# Antibody Fv design against a Flavobacteriaceae tRNA pseudouridine synthase

Target, tRNA pseudouridine synthase from Flavobacteriaceae: MACPEEVDLNHRLKTNKLRYFIELSYNGKNYHGWQIQPNAISIQEVLEQVLTTLLRTRIGVVGAGRTDAGVHATQIFAHFDSENSLDEKEFVYKLNSILPKTIVVANVSSV

Starting Fv, with heavy (HC) and light (LC) chains each numbered sequentially: VH: QVQLVQSGAEVKKPGASVKVSCKASGYTFTDSGMSWVRQAPGQGLEWMGVIDTEGDTDYAQKLQGRVTMTTDTSTSTAYMELRSLRSDDTAVYYCARSDLVGMTVWGQGTTVTVSS VL: DIQMTQSPSSLSASVGDRVTITCRASEDIDRRLSWYQQKPGKAPKLLIYAAIVLYTGVPSRFSGSGSGTDFTLTISSLQPEDFATYYCQQDDDSPTFGQGTKLEIK

Folding the sequences together gives this model.
Amino acid sequence: MACPEEVDLNHRLKTNKLRYFIELSYNGKNYHGWQIQPNAISIQEVLEQVLTTLLRTRIGVVGAGRTDAGVHATQIFAHFDSENSLDEKEFVYKLNSILPKTIVVANVSSV
Amino acid sequence: QVQLVQSGAEVKKPGASVKVSCKASGYTFTDSGMSWVRQAPGQGLEWMGVIDTEGDTDYAQKLQGRVTMTTDTSTSTAYMELRSLRSDDTAVYYCARSDLVGMTVWGQGTTVTVSS
Amino acid sequence: DIQMTQSPSSLSASVGDRVTITCRASEDIDRRLSWYQQKPGKAPKLLIYAAIVLYTGVPSRFSGSGSGTDFTLTISSLQPEDFATYYCQQDDDSPTFGQGTKLEIK
């Protein structure tokens, strides 16, 4: 547990941006039988564009790392800051309704 | 800068074949698929097909059996061959890099005229 | 194939006008719709993908809306450089384009 001053600072910082961790995977193969190998910069650009659209303000995304989640799939972790708290499960639904079908968001969580 | 440069205009007779090239530069050729789109004079855009980074293809049903798309990774060049040409194949043929979000970079187009 | 029907087929408008172009899909395509702009003698350019997401470098006067079968491209304040033909394109199945909407500026 944080010390009392850190807890008080956290309450004052509720008016600041909240940091969210986003976990996603992509598989380059889609409905049309083709495979696209996006690099991390391309995925970051798409995430920033989608987040900016959904949150109606410019959102920067910082990539953390990438893992091999299985055959034909890559797992990617990133984070972003939001001015408002998010309903995490609803936001996952919103992201998945807009992102290319090759990208699936598994989780969005506050940290 | 990302660029797709296509081969020059072609004039063909009905029954012939045409092979259009599309040379990519400014990006890693194997990172993106390549789509082909054509446009008849005064008409709209028609998607022809795509070749992915592993060489797998998906063609428009209308063109199945007449079109072949290939790539040469050593020259960063994509090819589209259309066989058994008809007068209604007269069009401008475009290559376009297929990214996660769509066809983001386009070639300048290649005019193919099939005189009947 | 999924058929895409645009309307109107052409329109004229003045600089500063708000312009709306519609696109209807023959079946539910969720938000798998893109908008392209093509100027005479030039290749098309991607404007909007996923029905609502603005592509890099596209002016904010362009916006998209819709899901399912009915979609709209809006230009909030028409500029002289917006003279072009606009195409919608679905990629839920084998890609198909709408017939195009020619926008003329007076």

All structures and outcomes here were computed, so the verdicts reflect predicted interface scores rather than measured affinities.

## The light-chain loops and nearby framework

Design 1 combined LC R32->Y in CDR-L1 with LC D92->Y in CDR-L3. The arginine lay against target K101 despite their like charges, and the aspartate formed a salt bridge with that lysine. The pair was inferior to the starting design by the score. No reliable pose emerged, so the contacts could not explain why.

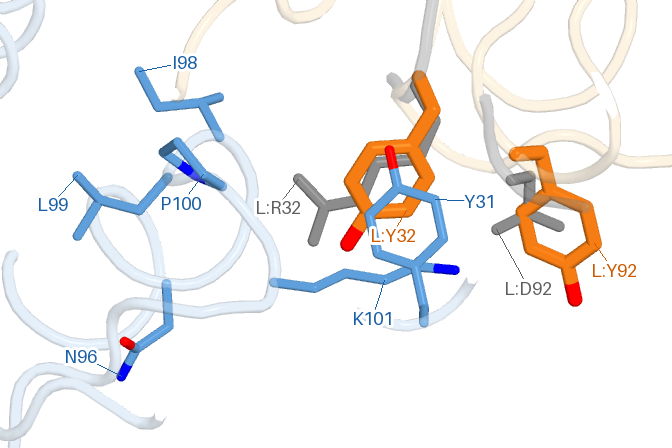
LC R32->Y and LC D92->Y near target I98, P100 and K101, with old side chains gray, new ones orange and target residues blue. Dashes in these pictures mark polar contacts in a single prediction; the text follows the consensus of the predictions, so the two can differ.

Design 2 tried HC S35->I in CDR-H1, where serine had no lasting target contact, and LC D91->N in CDR-L3, where aspartate grazed target H32. The score was essentially unchanged. Both replacements stayed just as peripheral, and a new bond from the LC D92 backbone to target H32 brought no evident benefit.

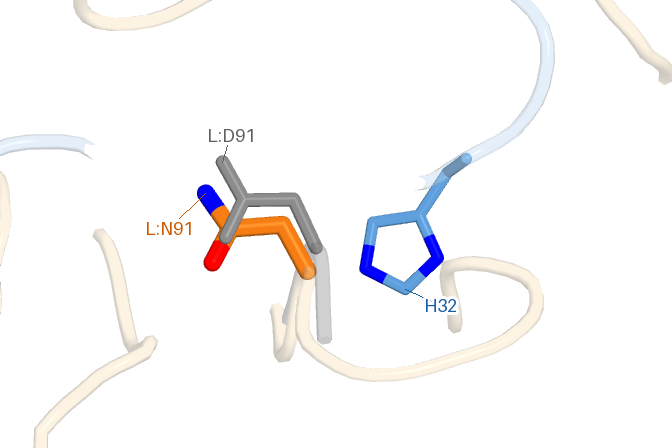
LC D91->N beside target H32.

Design 3 paired HC S35->N, at that same noncontacting position, with LC Y49->F. This framework tyrosine rested against target Q49 and hydrogen-bonded to it. The result was level with the start. The asparagine brushed target W34, while phenylalanine kept the packing but lost the bond, suggesting that the hydroxyl was dispensable.

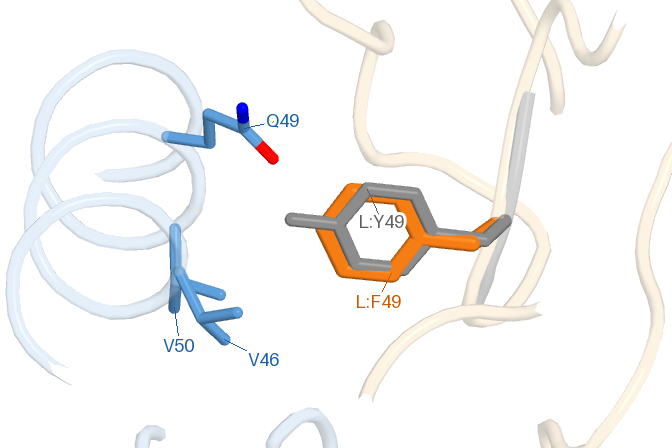
LC Y49->F with target V46, Q49 and V50.

Design 4 made LC D92->Y alone, replacing the salt-bridge partner of target K101. It scored about the same as the start, which remained the running best. The tyrosine found no regular contact, so the bridge appeared expendable. Design 1's setback therefore probably came from LC R32->Y or from the combination.

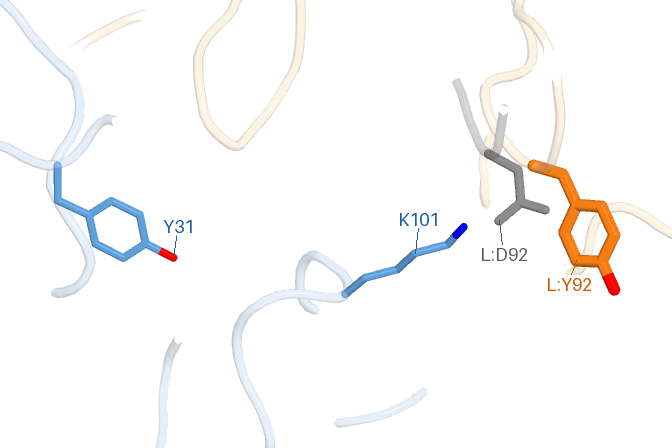
LC D92->Y near target Y31 and K101.

## CDR-H1, CDR-H3 and the CDR-L2 edge

Design 5 introduced HC D31->Y in CDR-H1, where aspartate only skimmed target I36 through N39. It was superior by the score and became the running best. The tyrosine settled against target Q37 and the pose shifted. The HC G26 backbone bonded to target N39, HC S32 bonded to target Q37, and HC E54 formed a salt bridge with target K29. Packing against target W34, S42 and Q49 was lost. The larger ring probably helped seat the heavy chain along this target loop.

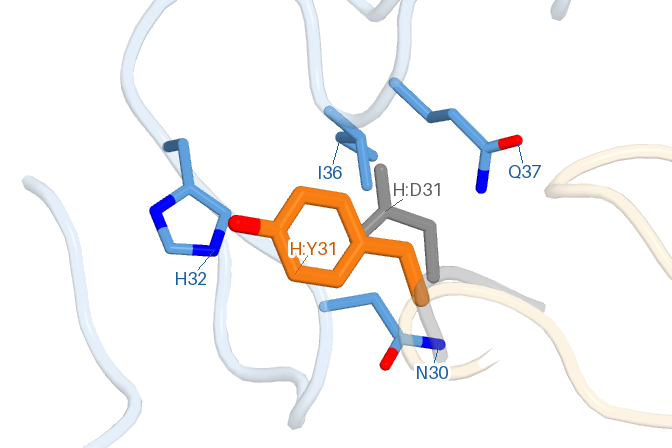
HC D31->Y with target N30, H32, I36 and Q37, the old binder overlaid on the new pose.

Design 6 added HC S98->N in CDR-H3, where serine had no persistent target contact, and LC Y49->W, whose tyrosine still bonded to target Q49. By the score, it matched the running best. The asparagine stayed unengaged, while tryptophan kept the bond and reached target V46, V50 and P100. That hydrophobic contact may have been offset as HC S32 lost target Q37 and LC Y55 lost target I41.

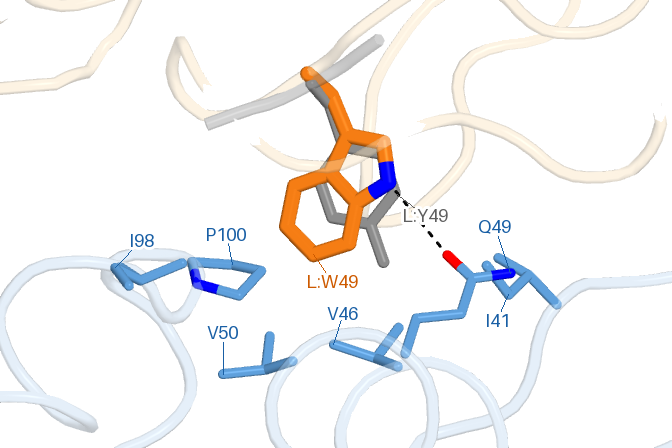
LC Y49->W among target I41, V46, Q49, V50 and P100.

Design 7 changed CDR-H3 with HC R97->L and HC L100->F. The arginine bonded to the backbone of target N39, and the leucine nestled against target Y26, I43 and V46. This design was far inferior by the score. The pose moved and the N39 bond vanished. Phenylalanine traded target Y26 for P100 and I103, HC S32 lost target Q37, and LC T56 gained a bond to target E45. The missing arginine, the bulkier ring or both could have been responsible.

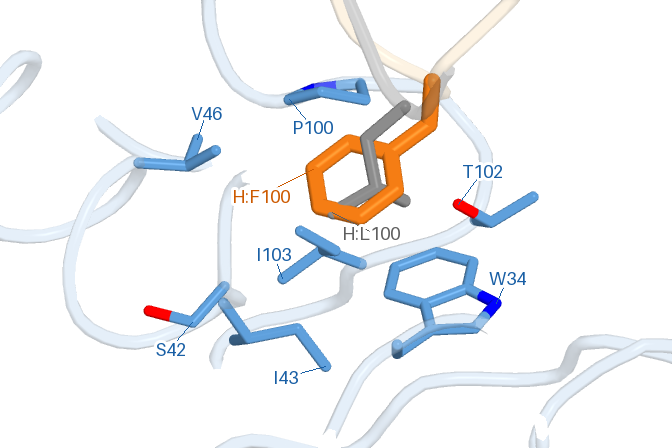
HC L100->F among target I43, V46, P100 and I103.

Design 8 tested LC Y49->W by itself, again replacing a tyrosine bonded to target Q49. The score hardly moved. Tryptophan retained the bond and covered target V46, Q49, V50 and P100. New backbone bonds joined HC Y31 to target H32 and LC D92 to target K101, but HC S32, LC V53 and LC Y55 each lost a contact. The larger ring seemed to redistribute contacts without a net gain.

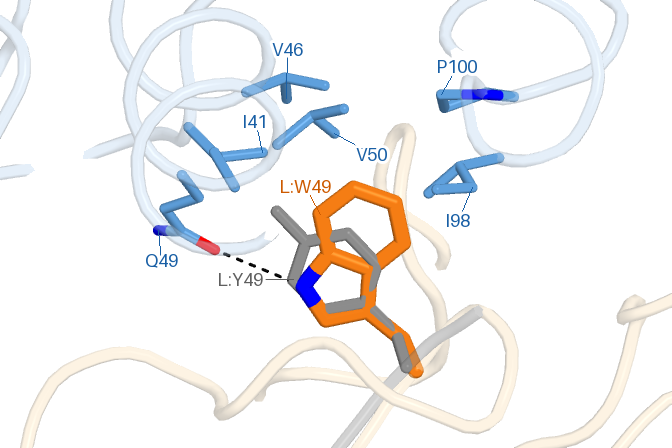
LC Y49->W with target V46, Q49, V50 and P100.

Design 9 used HC R97->E, reversing the charge of the residue bonded to the target N39 backbone. The score marked it as inferior. Glutamate held no target contact, the pose shifted, and HC G26 and HC S32 lost their bonds to target N39 and Q37. Neither glutamate nor leucine can donate a side-chain hydrogen bond, so arginine plausibly anchored this loop.

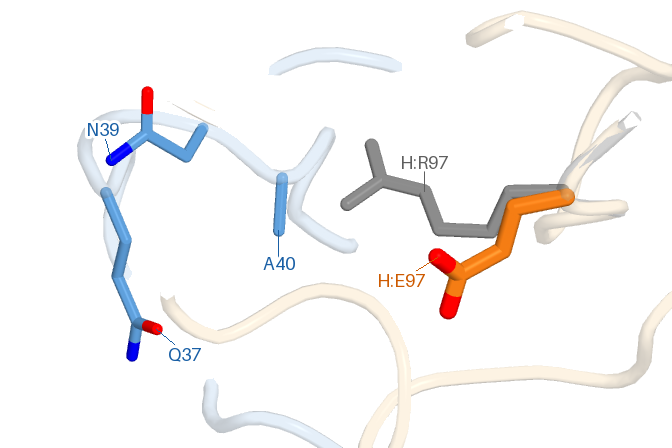
HC R97->E near target Q37, N39 and A40.

Design 10 made LC T56->S in CDR-L2, where threonine hydrogen-bonded to target Q49. It proved inferior to the running best. Serine bonded to target E45 instead, LC Y49 regained its packing with target Q49, and HC L100 lost target Y26. Threonine's methyl group may have helped aim its hydroxyl toward the glutamine.

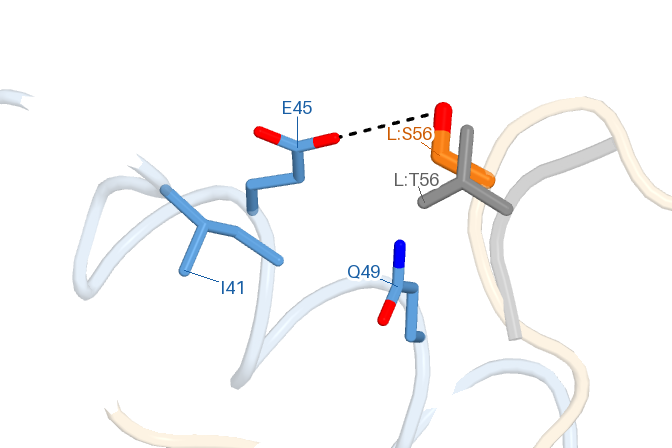
LC T56->S with target I41, E45 and Q49.

## Loops facing target K29 to N39 and K94 to K101

Design 11 joined HC Y27->L in CDR-H1 with LC D92->P. The tyrosine leaned on target Q37, and the aspartate now made only a glancing contact with target K101. By the score, the pair was far inferior, and design 5 remained the running best. No dependable pose was predicted. Proline might have distorted CDR-L3, but the effects of the two changes could not be separated.

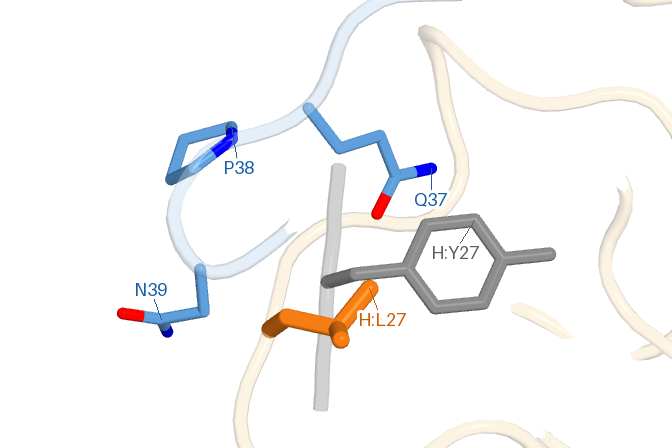
HC Y27->L near target Q37, P38 and N39.

Design 12 combined LC R31->Y in CDR-L1, where arginine bonded to target S97, with LC D91->E, which by then had no consistent target contact. It was superior by the score, and both changes entered the running best. Tyrosine bonded to target K94 and lay across target S97 and I98, while the LC D92 backbone gained a bond to target K101. A neutral ring with a polar tip plausibly suited this lysine-flanked helix better than a positive charge. The glutamate remained out of contact, although an indirect contribution was possible.

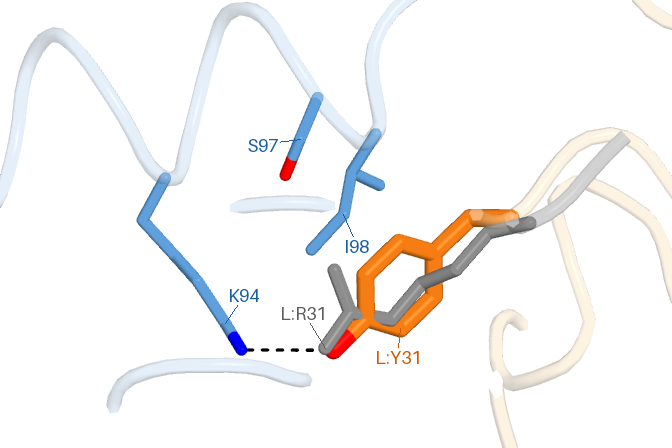
LC R31->Y against target K94, S97 and I98.

Design 13 tried HC T53->N in CDR-H2, where threonine bonded to target N30, and LC Y31->R, removing the ring from target K94, S97 and I98. It came out inferior by the score. Arginine bonded to target S97 and touched I98 but missed K94. In a shifted pose, asparagine engaged target G33, HC Y31 reached target Q35, and HC D52 and HC E54 lost contacts with target K29. The outcome fitted a preference for tyrosine at LC 31, though the CDR-H2 change could also explain it.

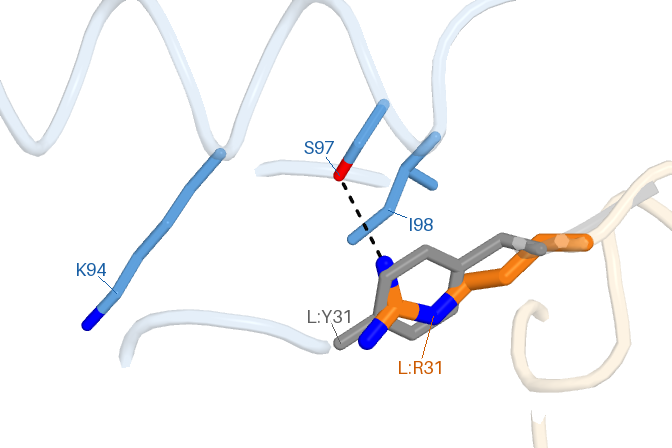
LC Y31->R beside target K94, S97 and I98.

Design 14 paired HC D56->S in CDR-H2, salt-bridged to target K29, with LC T56->N, bonded to target Q49. It roughly tied the running best. Asparagine preserved the Q49 bond that serine had lost in design 10. Both HC 56 and HC D52 gave up their bridges to target K29, suggesting that this lysine did not need every acidic partner.

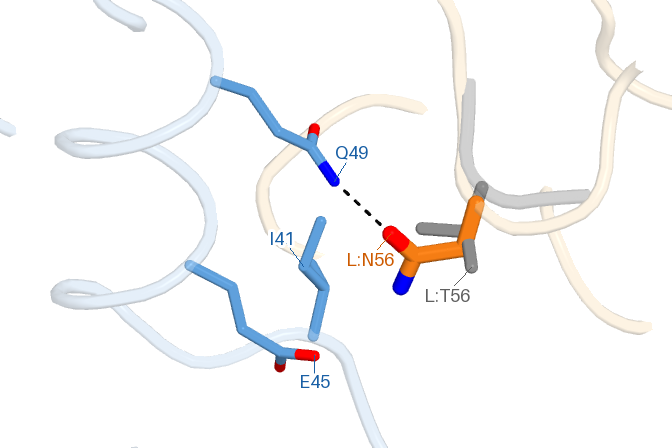
LC T56->N with target I41, E45 and Q49.

Design 15 made HC Y27->L alone, at a tyrosine now just brushing target N39. The score placed it as inferior. Leucine brushed the same residue, and LC Y55 lost target I41. The local contacts explained little, though the ring may have supported the shape of CDR-H1.

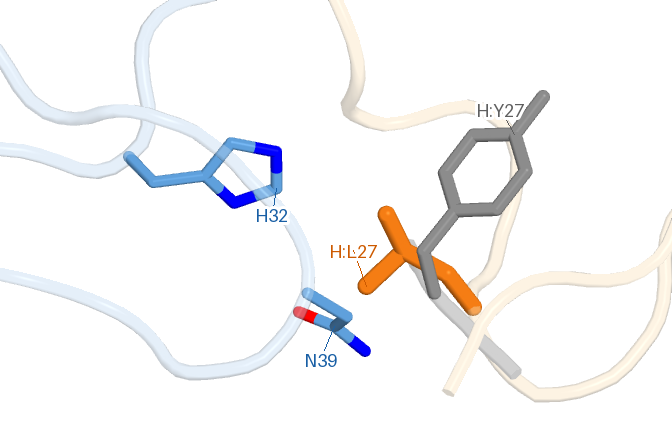
HC Y27->L near target H32 and N39.

## The whole interface

Design 12 was the overall best, carrying HC D31->Y, LC R31->Y and LC D91->E. It was far superior to the start by the score, with a moderately confident predicted interface.

Its sequence: VH: QVQLVQSGAEVKKPGASVKVSCKASGYTFTYSGMSWVRQAPGQGLEWMGVIDTEGDTDYAQKLQGRVTMTTDTSTSTAYMELRSLRSDDTAVYYCARSDLVGMTVWGQGTTVTVSS VL: DIQMTQSPSSLSASVGDRVTITCRASEDIDYRLSWYQQKPGKAPKLLIYAAIVLYTGVPSRFSGSGSGTDFTLTISSLQPEDFATYYCQQEDDSPTFGQGTKLEIK

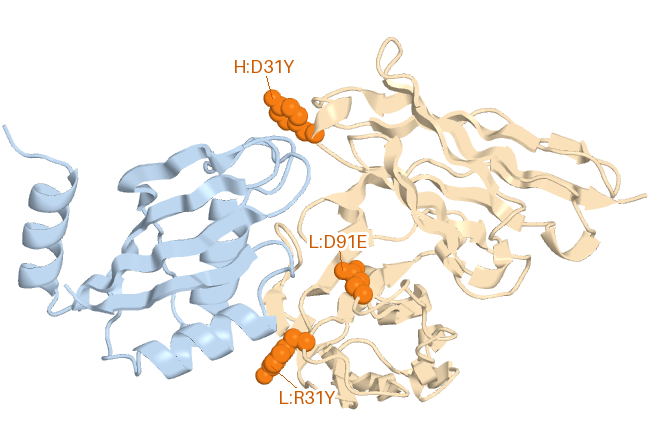
The final complex, with the target pale blue, the binder pale orange and side chains differing from the start as orange spheres.

Along the target's K29 to N39 loop, the predictions favored tyrosine at HC 31, which finally rested against target H32, arginine at HC 97 for the target N39 backbone, and tyrosine at HC 27. Acidic HC D52, E54 and D56 surrounded target K29, with some apparent redundancy, while HC T53 bonded to target N30.

Hydrophobic side chains covered the helical surface. HC L100 and V101 met target I43 and V46 between them, and LC A50, I52 and V53 covered target V50, T53 and I98. These were mostly untested individually. The predictions also favored threonine or asparagine at LC 56 to reach target Q49, and LC Y31, introduced alongside LC E91, for target K94, S97 and I98. All the aromatics tried at LC 49 were tolerated.

The predictions argued against removing HC R97, replacing HC Y27 with leucine or shortening LC T56 to serine. HC L100->F, HC T53->N, LC R32->Y and LC D92->P appeared only in inferior pairs, so they remained suspect without being individually implicated.